# Mutations in a minibinder against a Paenibacillus integrase

## The starting design

The starting design was a 92-residue, three-helix minibinder directed at a tyrosine-type recombinase/integrase from Paenibacillus, possibly a single domain of that protein. All structures and outcomes here were computed, and none was tested experimentally.

Target sequence: MEEFRRFVAYDYGRLPELTKRHLSWYEDNRERDTAIVSLILGSGLRVNEVATLTLTDIDWDSKRVLVDRKGEKMQSVPFSIRSKLDLEEYMRIRNSRYQPLASETALFLTKGGKPMTKNAMQKMVNKYSHAYGKPLSVHKLRHTFGTQLYKTKKDLRLVQDILGHSDPKTTTLYTHIGNDEQNNAVDEMDSFE

Starting binder sequence: SRERMRRIEEEAEKETQRALKELLKGLELMKERGDSDEEQEEFFAAYNDVKVALQDVDPDDPEDSEEQFERNVEQYRRFVRRFRRAYRRVMQ

Predicted complex (target, then binder):
Amino acid sequence: MEEFRRFVAYDYGRLPELTKRHLSWYEDNRERDTAIVSLILGSGLRVNEVATLTLTDIDWDSKRVLVDRKGEKMQSVPFSIRSKLDLEEYMRIRNSRYQPLASETALFLTKGGKPMTKNAMQKMVNKYSHAYGKPLSVHKLRHTFGTQLYKTKKDLRLVQDILGHSDPKTTTLYTHIGNDEQNNAVDEMDSFE
Amino acid sequence: SRERMRRIEEEAEKETQRALKELLKGLELMKERGDSDEEQEEFFAAYNDVKVALQDVDPDDPEDSEEQFERNVEQYRRFVRRFRRAYRRVMQ
Repeated sequence: MEEFRRFVAYDYGRLPELTKRHLSWYEDNRERDTAIVSLILGSGLRVNEVATLTLTDIDWDSKRVLVDRKGEKMQSVPFSIRSKLDLEEYMRIRNSRYQPLASETALFLTKGGKPMTKNAMQKMVNKYSHAYGKPLSVHKLRHTFGTQLYKTKKDLRLVQDILGHSDPKTTTLYTHIGNDEQNNAVDEMDSFE
Repeated sequence: SRERMRRIEEEAEKETQRALKELLKGLELMKERGDSDEEQEEFFAAYNDVKVALQDVDPDDPEDSEEQFERNVEQYRRFVRRFRRAYRRVMQ
């Protein structure tokens, strides 16, 4: 999936069939779209969790995000070094390019300075996936995160903890993994890219 | 209706709980008989499709229409059937 991330970040804008209008739109949103894709691939977050992230939900030093998981308290979820770098590129231009109101706390914005919806993110992934030549989806990005994490550590607990549970009974089947171990696993997984 | 959709979500959660127990049992057997890492990863991947799809089965998502909920349920059920086939092959 690193190839798909690079396609969104760089290669899409080189396609000879892009109209000037489509290229301009791409260049305006490239950093945002790359950060969204990179974050899903590096953390396994649900697309609705990504869409509802605020600026204060990110802990840049620990590389973790705070999300509200259904039936649960807020959960801290790790993201990879690559996701951090791509998020930082987006943050560099978020205010100047999208011009949100000072009161706007949503992390990911549309060109009107408003929060980007879950459905808009899904449409964005579908657009790039068709151009890439594989019908990818947010499901496949999250599936890739889980399978790559499992390949790296061979530890079901890590995958279950990071992807989250909707059922408290499943949670009691094993001991939760500590935050540092989670972060190390996510970074180890991503280092082969 | 919402009541029907909540019942569907509850059934899916129970089904995924069963799938997790089957995954654990199958992985234990595969390790004992010396199945390759690739075979174990493919079996896990089948379960992981179920797990990821379940999280989209959400009757309370304000952005999902009833039609989108039904499509998410259909995708979930397809992945469950694929996992069931994988589990049967592992256990034979």

The binder's second helix made most of the contacts, running from target Y150 and K154, past H143 and H139, to R46. Leucines on its first helix covered target L156, and an acidic loop reached target K70 and K118. Each design was compared with the baseline, the best design up to that point.

## E41Q+A53P

The reading on E41Q+A53P was a large predicted loss in affinity. Binder E41 had formed a salt bridge with target K154, while A53 had grazed target H139. The mutant could not be placed reliably on the target. Glutamine removes the charge and proline disrupts helices, so either could have been responsible.

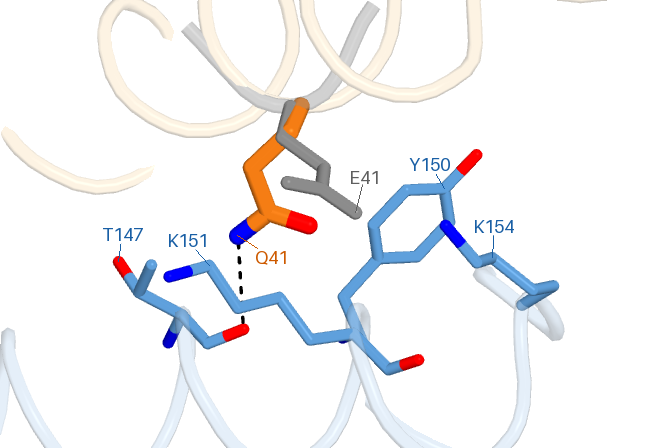
E41Q beside target Y150, K151 and K154, with the old side chain in gray, the new one in orange and target residues in blue. Here and below, any dashes link polar atoms that lie close in one sampled model; only those that persist from model to model count as bonds in the text.

## F79Y

Under F79Y, the predicted interaction was essentially unaffected. On the third helix, tyrosine kept phenylalanine's contact with target H139 and added a hydrogen bond to it, without evident benefit. The mutation was not retained.

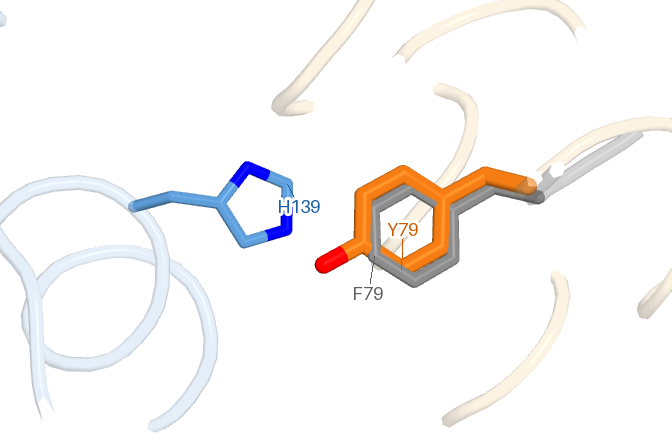
F79Y beside target H139.

## A53F+F79Y

As a result of A53F+F79Y, predicted affinity was neither gained nor lost. Binder F53 settled against target H139, but Y79 disengaged, and binder D56 replaced D49 as that histidine's hydrogen-bond partner. Contacts appeared to have been merely traded, and the baseline stood.

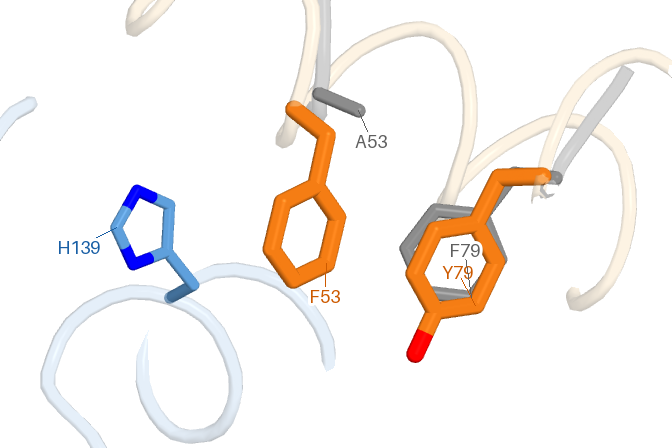
A53F+F79Y around target H139.

## L24R+V52L

For L24R+V52L, predicted binding was higher. Binder V52 had rested against target H139 and R142, and the longer leucine also reached H143. On the first helix, arginine gave up most of leucine's contact with target L156. Fuller packing at position 52 was a plausible explanation, although neither mutation was tried alone. Both entered the baseline.

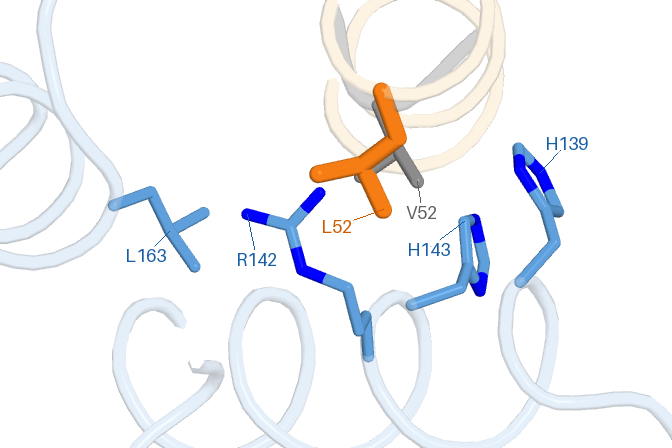
V52L among target H139, R142, H143 and L163.

## Q55R

Following Q55R, the modelled complex was far less stable. Binder Q55, at the end of the second helix, had hydrogen-bonded to target R46, R142 and the L163 backbone. No dependable binding arrangement emerged with arginine, probably because it brought a long, positive side chain close to the target's own arginines.

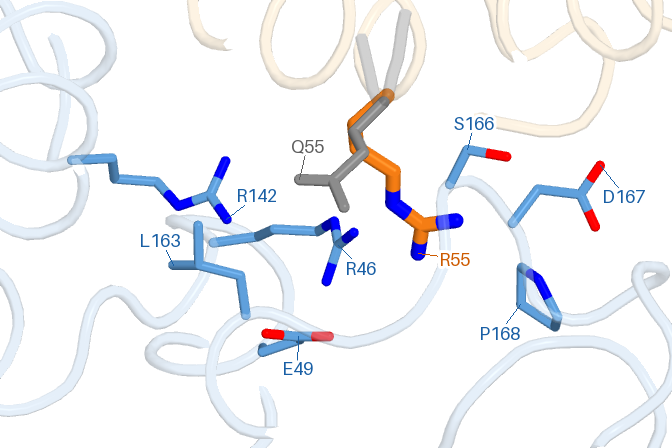
Q55R near target R46, R142 and L163.

## Y47W+V57I

With Y47W+V57I, the binder was expected to bind much more strongly. Binder Y47 had only brushed target Q160 in the baseline, whereas the broader tryptophan lay against both L156 and Q160. Binder L20 also gained contact with target Q160. Loop position 57 made no lasting contact before or after, which pointed toward tryptophan without isolating it. Both mutations were kept.

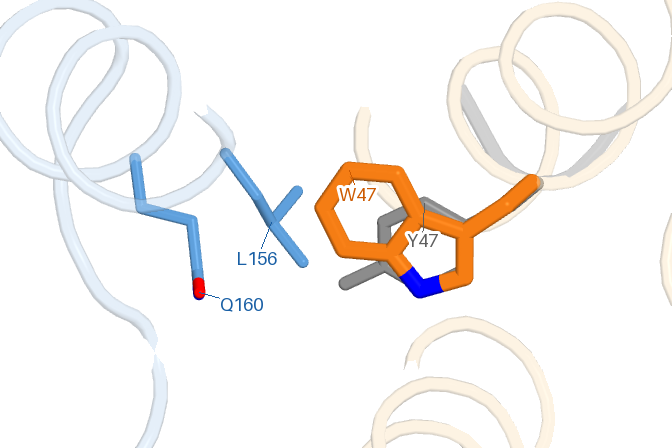
Y47W beside target L156 and Q160.

## D49S

The assessment of D49S was a large predicted loss in affinity. Binder D49 had hydrogen-bonded to target H139 and H143, while serine held only the bond to H143. Binder F79 also lost contact with target H139. The short, neutral side chain apparently could not bridge the histidines as the carboxylate had.

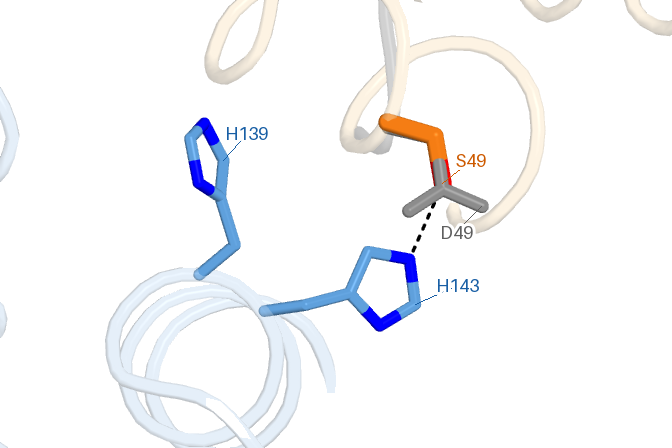
D49S beside target H139 and H143.

## Q40W+K51Y

Under Q40W+K51Y, the predicted interaction was strongly disfavoured. Binder Q40 had sat at the fringe of target Y150, and K51 had lain against target L163 while hydrogen-bonding to the G164 backbone. The mutant's position on the target was too uncertain to show which bulky ring was at fault.

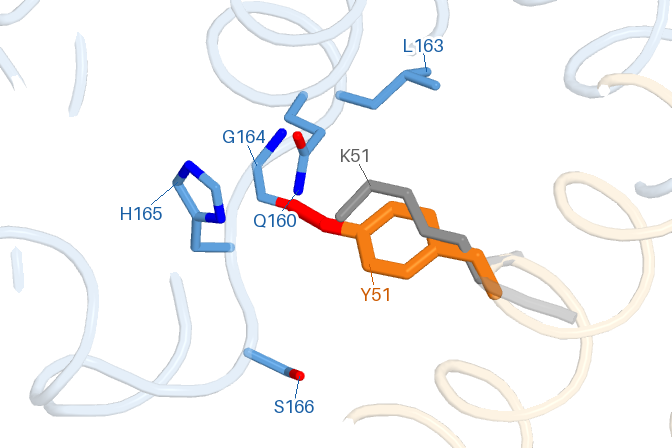
K51Y near target Q160, L163, G164 and H165.

## K51F

As a result of K51F, predicted affinity was gained. Phenylalanine gave up lysine's hydrogen bond to the target G164 backbone but lay against target L163 and H165. An aromatic ring seemed to suit this partly nonpolar surface better than a flexible, charged chain. K51F joined the baseline.

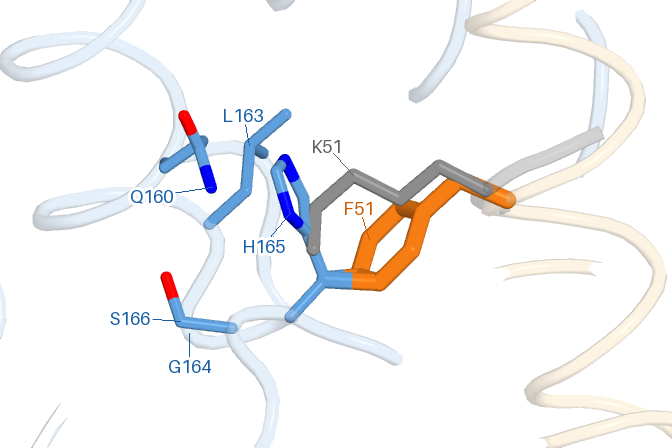
K51F near target Q160, L163, G164 and H165.

## E9Q+F44H

For E9Q+F44H, predicted binding was far lower. Binder F44 had filled a patch formed by target G146, T147, Y150, L156 and V159, while E9 was only marginally in touch with target K70. The mutant yielded no trustworthy complex. Placing a polar histidine in that largely hydrophobic patch was the likelier cause, though E9Q could not be excluded.

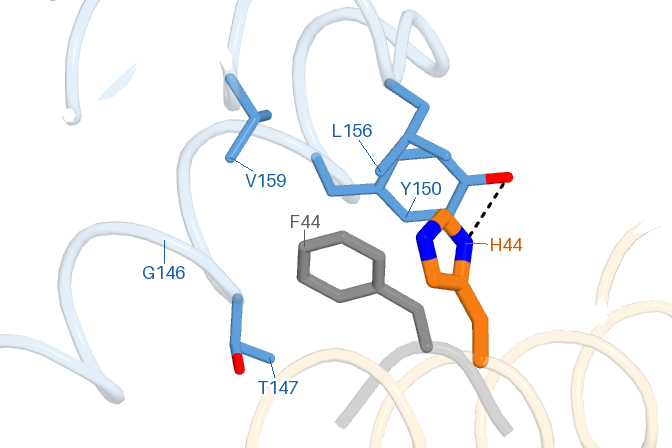
F44H among target G146, T147, Y150, L156 and V159.

## N48L

Following N48L, the modelled complex was more stable. Binder N48 had hydrogen-bonded to the target H143 backbone. Leucine lost that bond but spread across target H143, G146 and T147, taking over the T147 contact from binder F44. Nonpolar packing over the space left by the target glycine presumably outweighed the lost bond. N48L was carried forward.

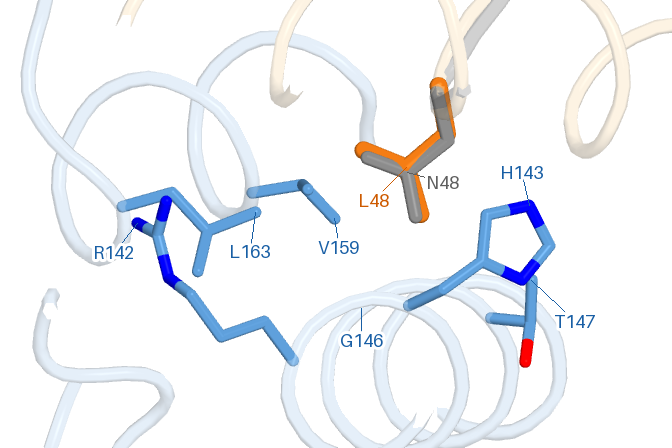
N48L against target H143, G146 and T147.

## D37E+E63D

With D37E+E63D, the binder was expected to bind about as strongly as before. Binder position 37 stayed at the edge of target K154. In the loop, E63 had contacted target T117 and hydrogen-bonded to the K118 and N119 backbone, which the shorter aspartate hardly reached. These loop contacts therefore seemed to contribute little. Neither mutation was kept.

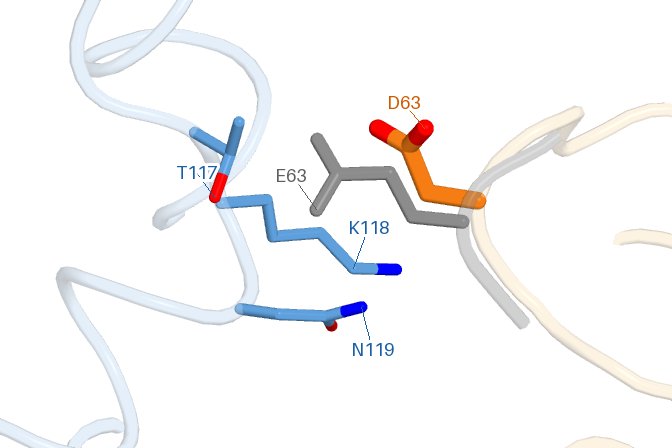
E63D near target T117, K118 and N119.

## F44Y+L48F

The reading on F44Y+L48F was a large predicted loss in affinity. Binder Y44 exchanged contact with target V159 for T147, and F48 exchanged target T147 for L163. Nearby, binder W47 lost target L156 and Q160, and F51 also lost Q160. Together the larger side chains may have crowded the core and displaced their neighbours.

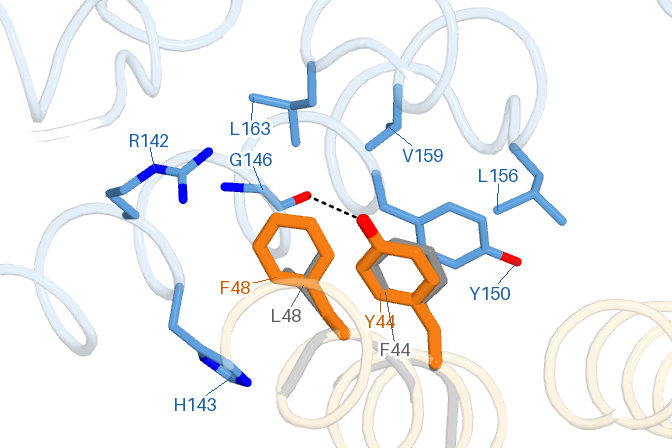
F44Y+L48F among target H143, G146, Y150, L156, V159 and L163.

## E41K+L48M

Under E41K+L48M, the predicted interaction was disfavoured. Methionine preserved leucine's contacts and added target L163. Binder K41, however, lost the salt bridge to target K154 and brought a positive charge near target K151. The charge reversal was the more probable cause, even though binder D37 picked up a salt bridge to K154.

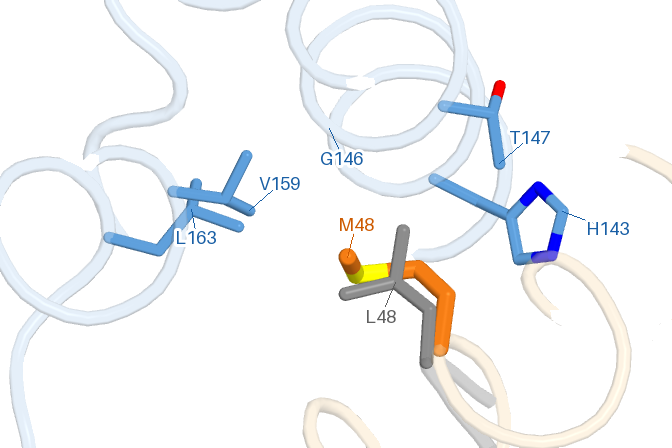
L48M beside target H143, G146, T147 and L163.

## Q17E+F51Y

As a result of Q17E+F51Y, predicted affinity was neither gained nor lost. Binder Q17 had skimmed target D167, and glutamate placed a like charge beside it. Binder Y51 traded packing against target Q160 and L163 for a hydrogen bond to the G164 backbone. Its tolerance here cast suspicion on Q40W in the earlier pair, although the baseline differed. Neither mutation was retained.

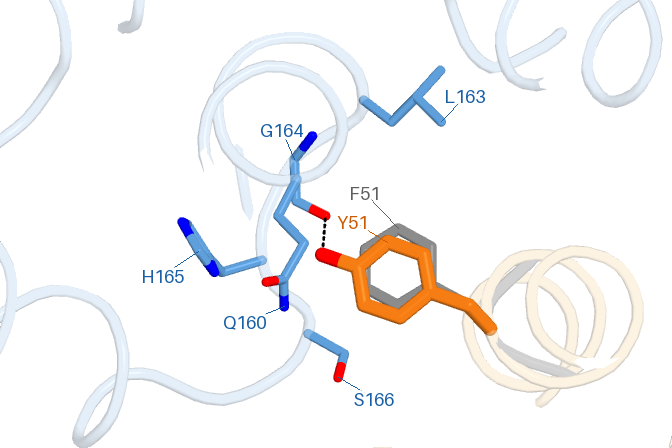
F51Y near target Q160, L163 and G164.

## Q55W

For Q55W, predicted binding was lower. Tryptophan lay against target R46, K70 and G164 but lost glutamine's hydrogen bonds to R46, R142 and the backbone of L163 and G164. Binder W47 and F51 also lost target Q160. As with arginine, a larger side chain seemed unable to replace the compact amide.

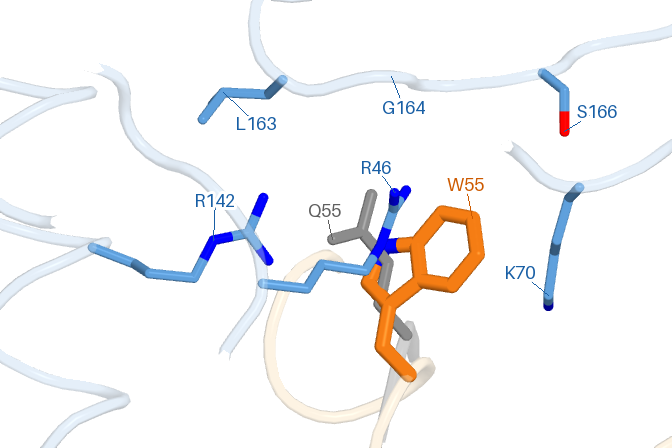
Q55W among target R46, K70, R142 and G164.

## R24L+D49Q

Following R24L+D49Q, the modelled complex was far less stable. In this baseline, binder R24 had hydrogen-bonded to target Y174, whereas leucine returned to target L156. Binder Q49 kept the hydrogen bond to target H139 but lost that to H143. This echoed D49S, where the histidine bridge also broke, but R24L may have contributed.

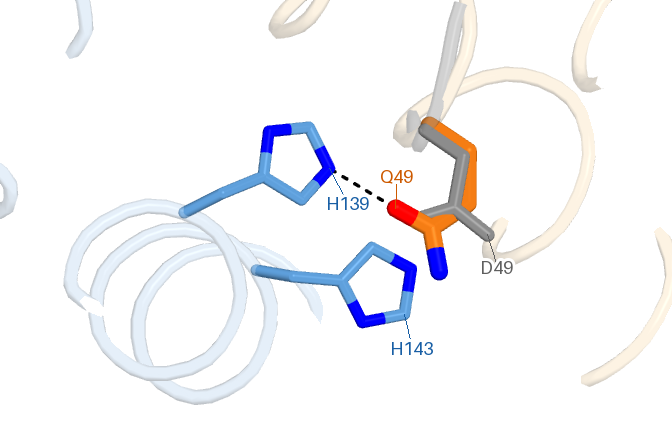
D49Q beside target H139 and H143.

## The final design

The best design carried L24R+Y47W+N48L+K51F+V52L+V57I. Its interface was modelled with confidence, and its predicted binding was far stronger than that of the starting design.

Final binder sequence: SRERMRRIEEEAEKETQRALKELRKGLELMKERGDSDEEQEEFFAAWLDVFLALQDIDPDDPEDSEEQFERNVEQYRRFVRRFRRAYRRVMQ

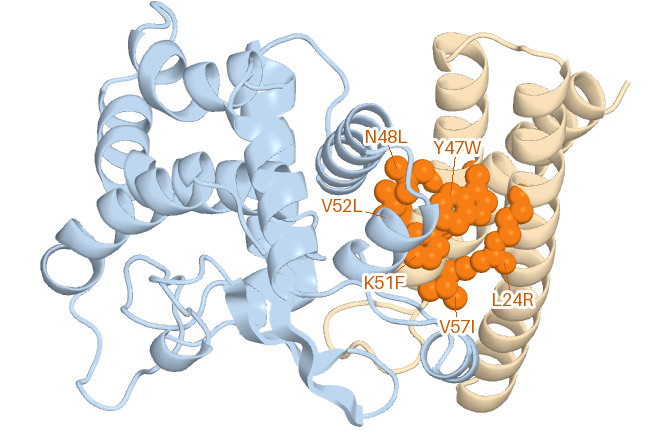
The final complex, with the target in pale blue, the binder in pale orange and side chains that differ from the start as orange spheres.

## What the target wants from a binder

The predictions favoured a second helix with a closely fitted hydrophobic face. Binder F44 covered target Y150, L156 and V159, and W47 spanned target L156 and Q160. Leucines at binder positions 48 and 52 flanked target H143, and an aromatic ring at 51 suited the surface around target L163. Support for W47 and L52 came only from paired mutations.

The predictions also favoured keeping specific polar residues: binder D49 between target H139 and H143, Q55 beside target R46 and R142, and, less certainly, E41 opposite target K154. Binder R24 offered a hydrogen bond to target Y174, though its value was not isolated.

They argued against replacing D49, enlarging Q55, or enlarging positions 44 and 48 together. On evidence from pairs, they also discouraged histidine at 44, lysine at 41, tryptophan at 40 and proline within the second helix. Designs altering binder positions 17, 37, 63 and 79 made little predicted difference.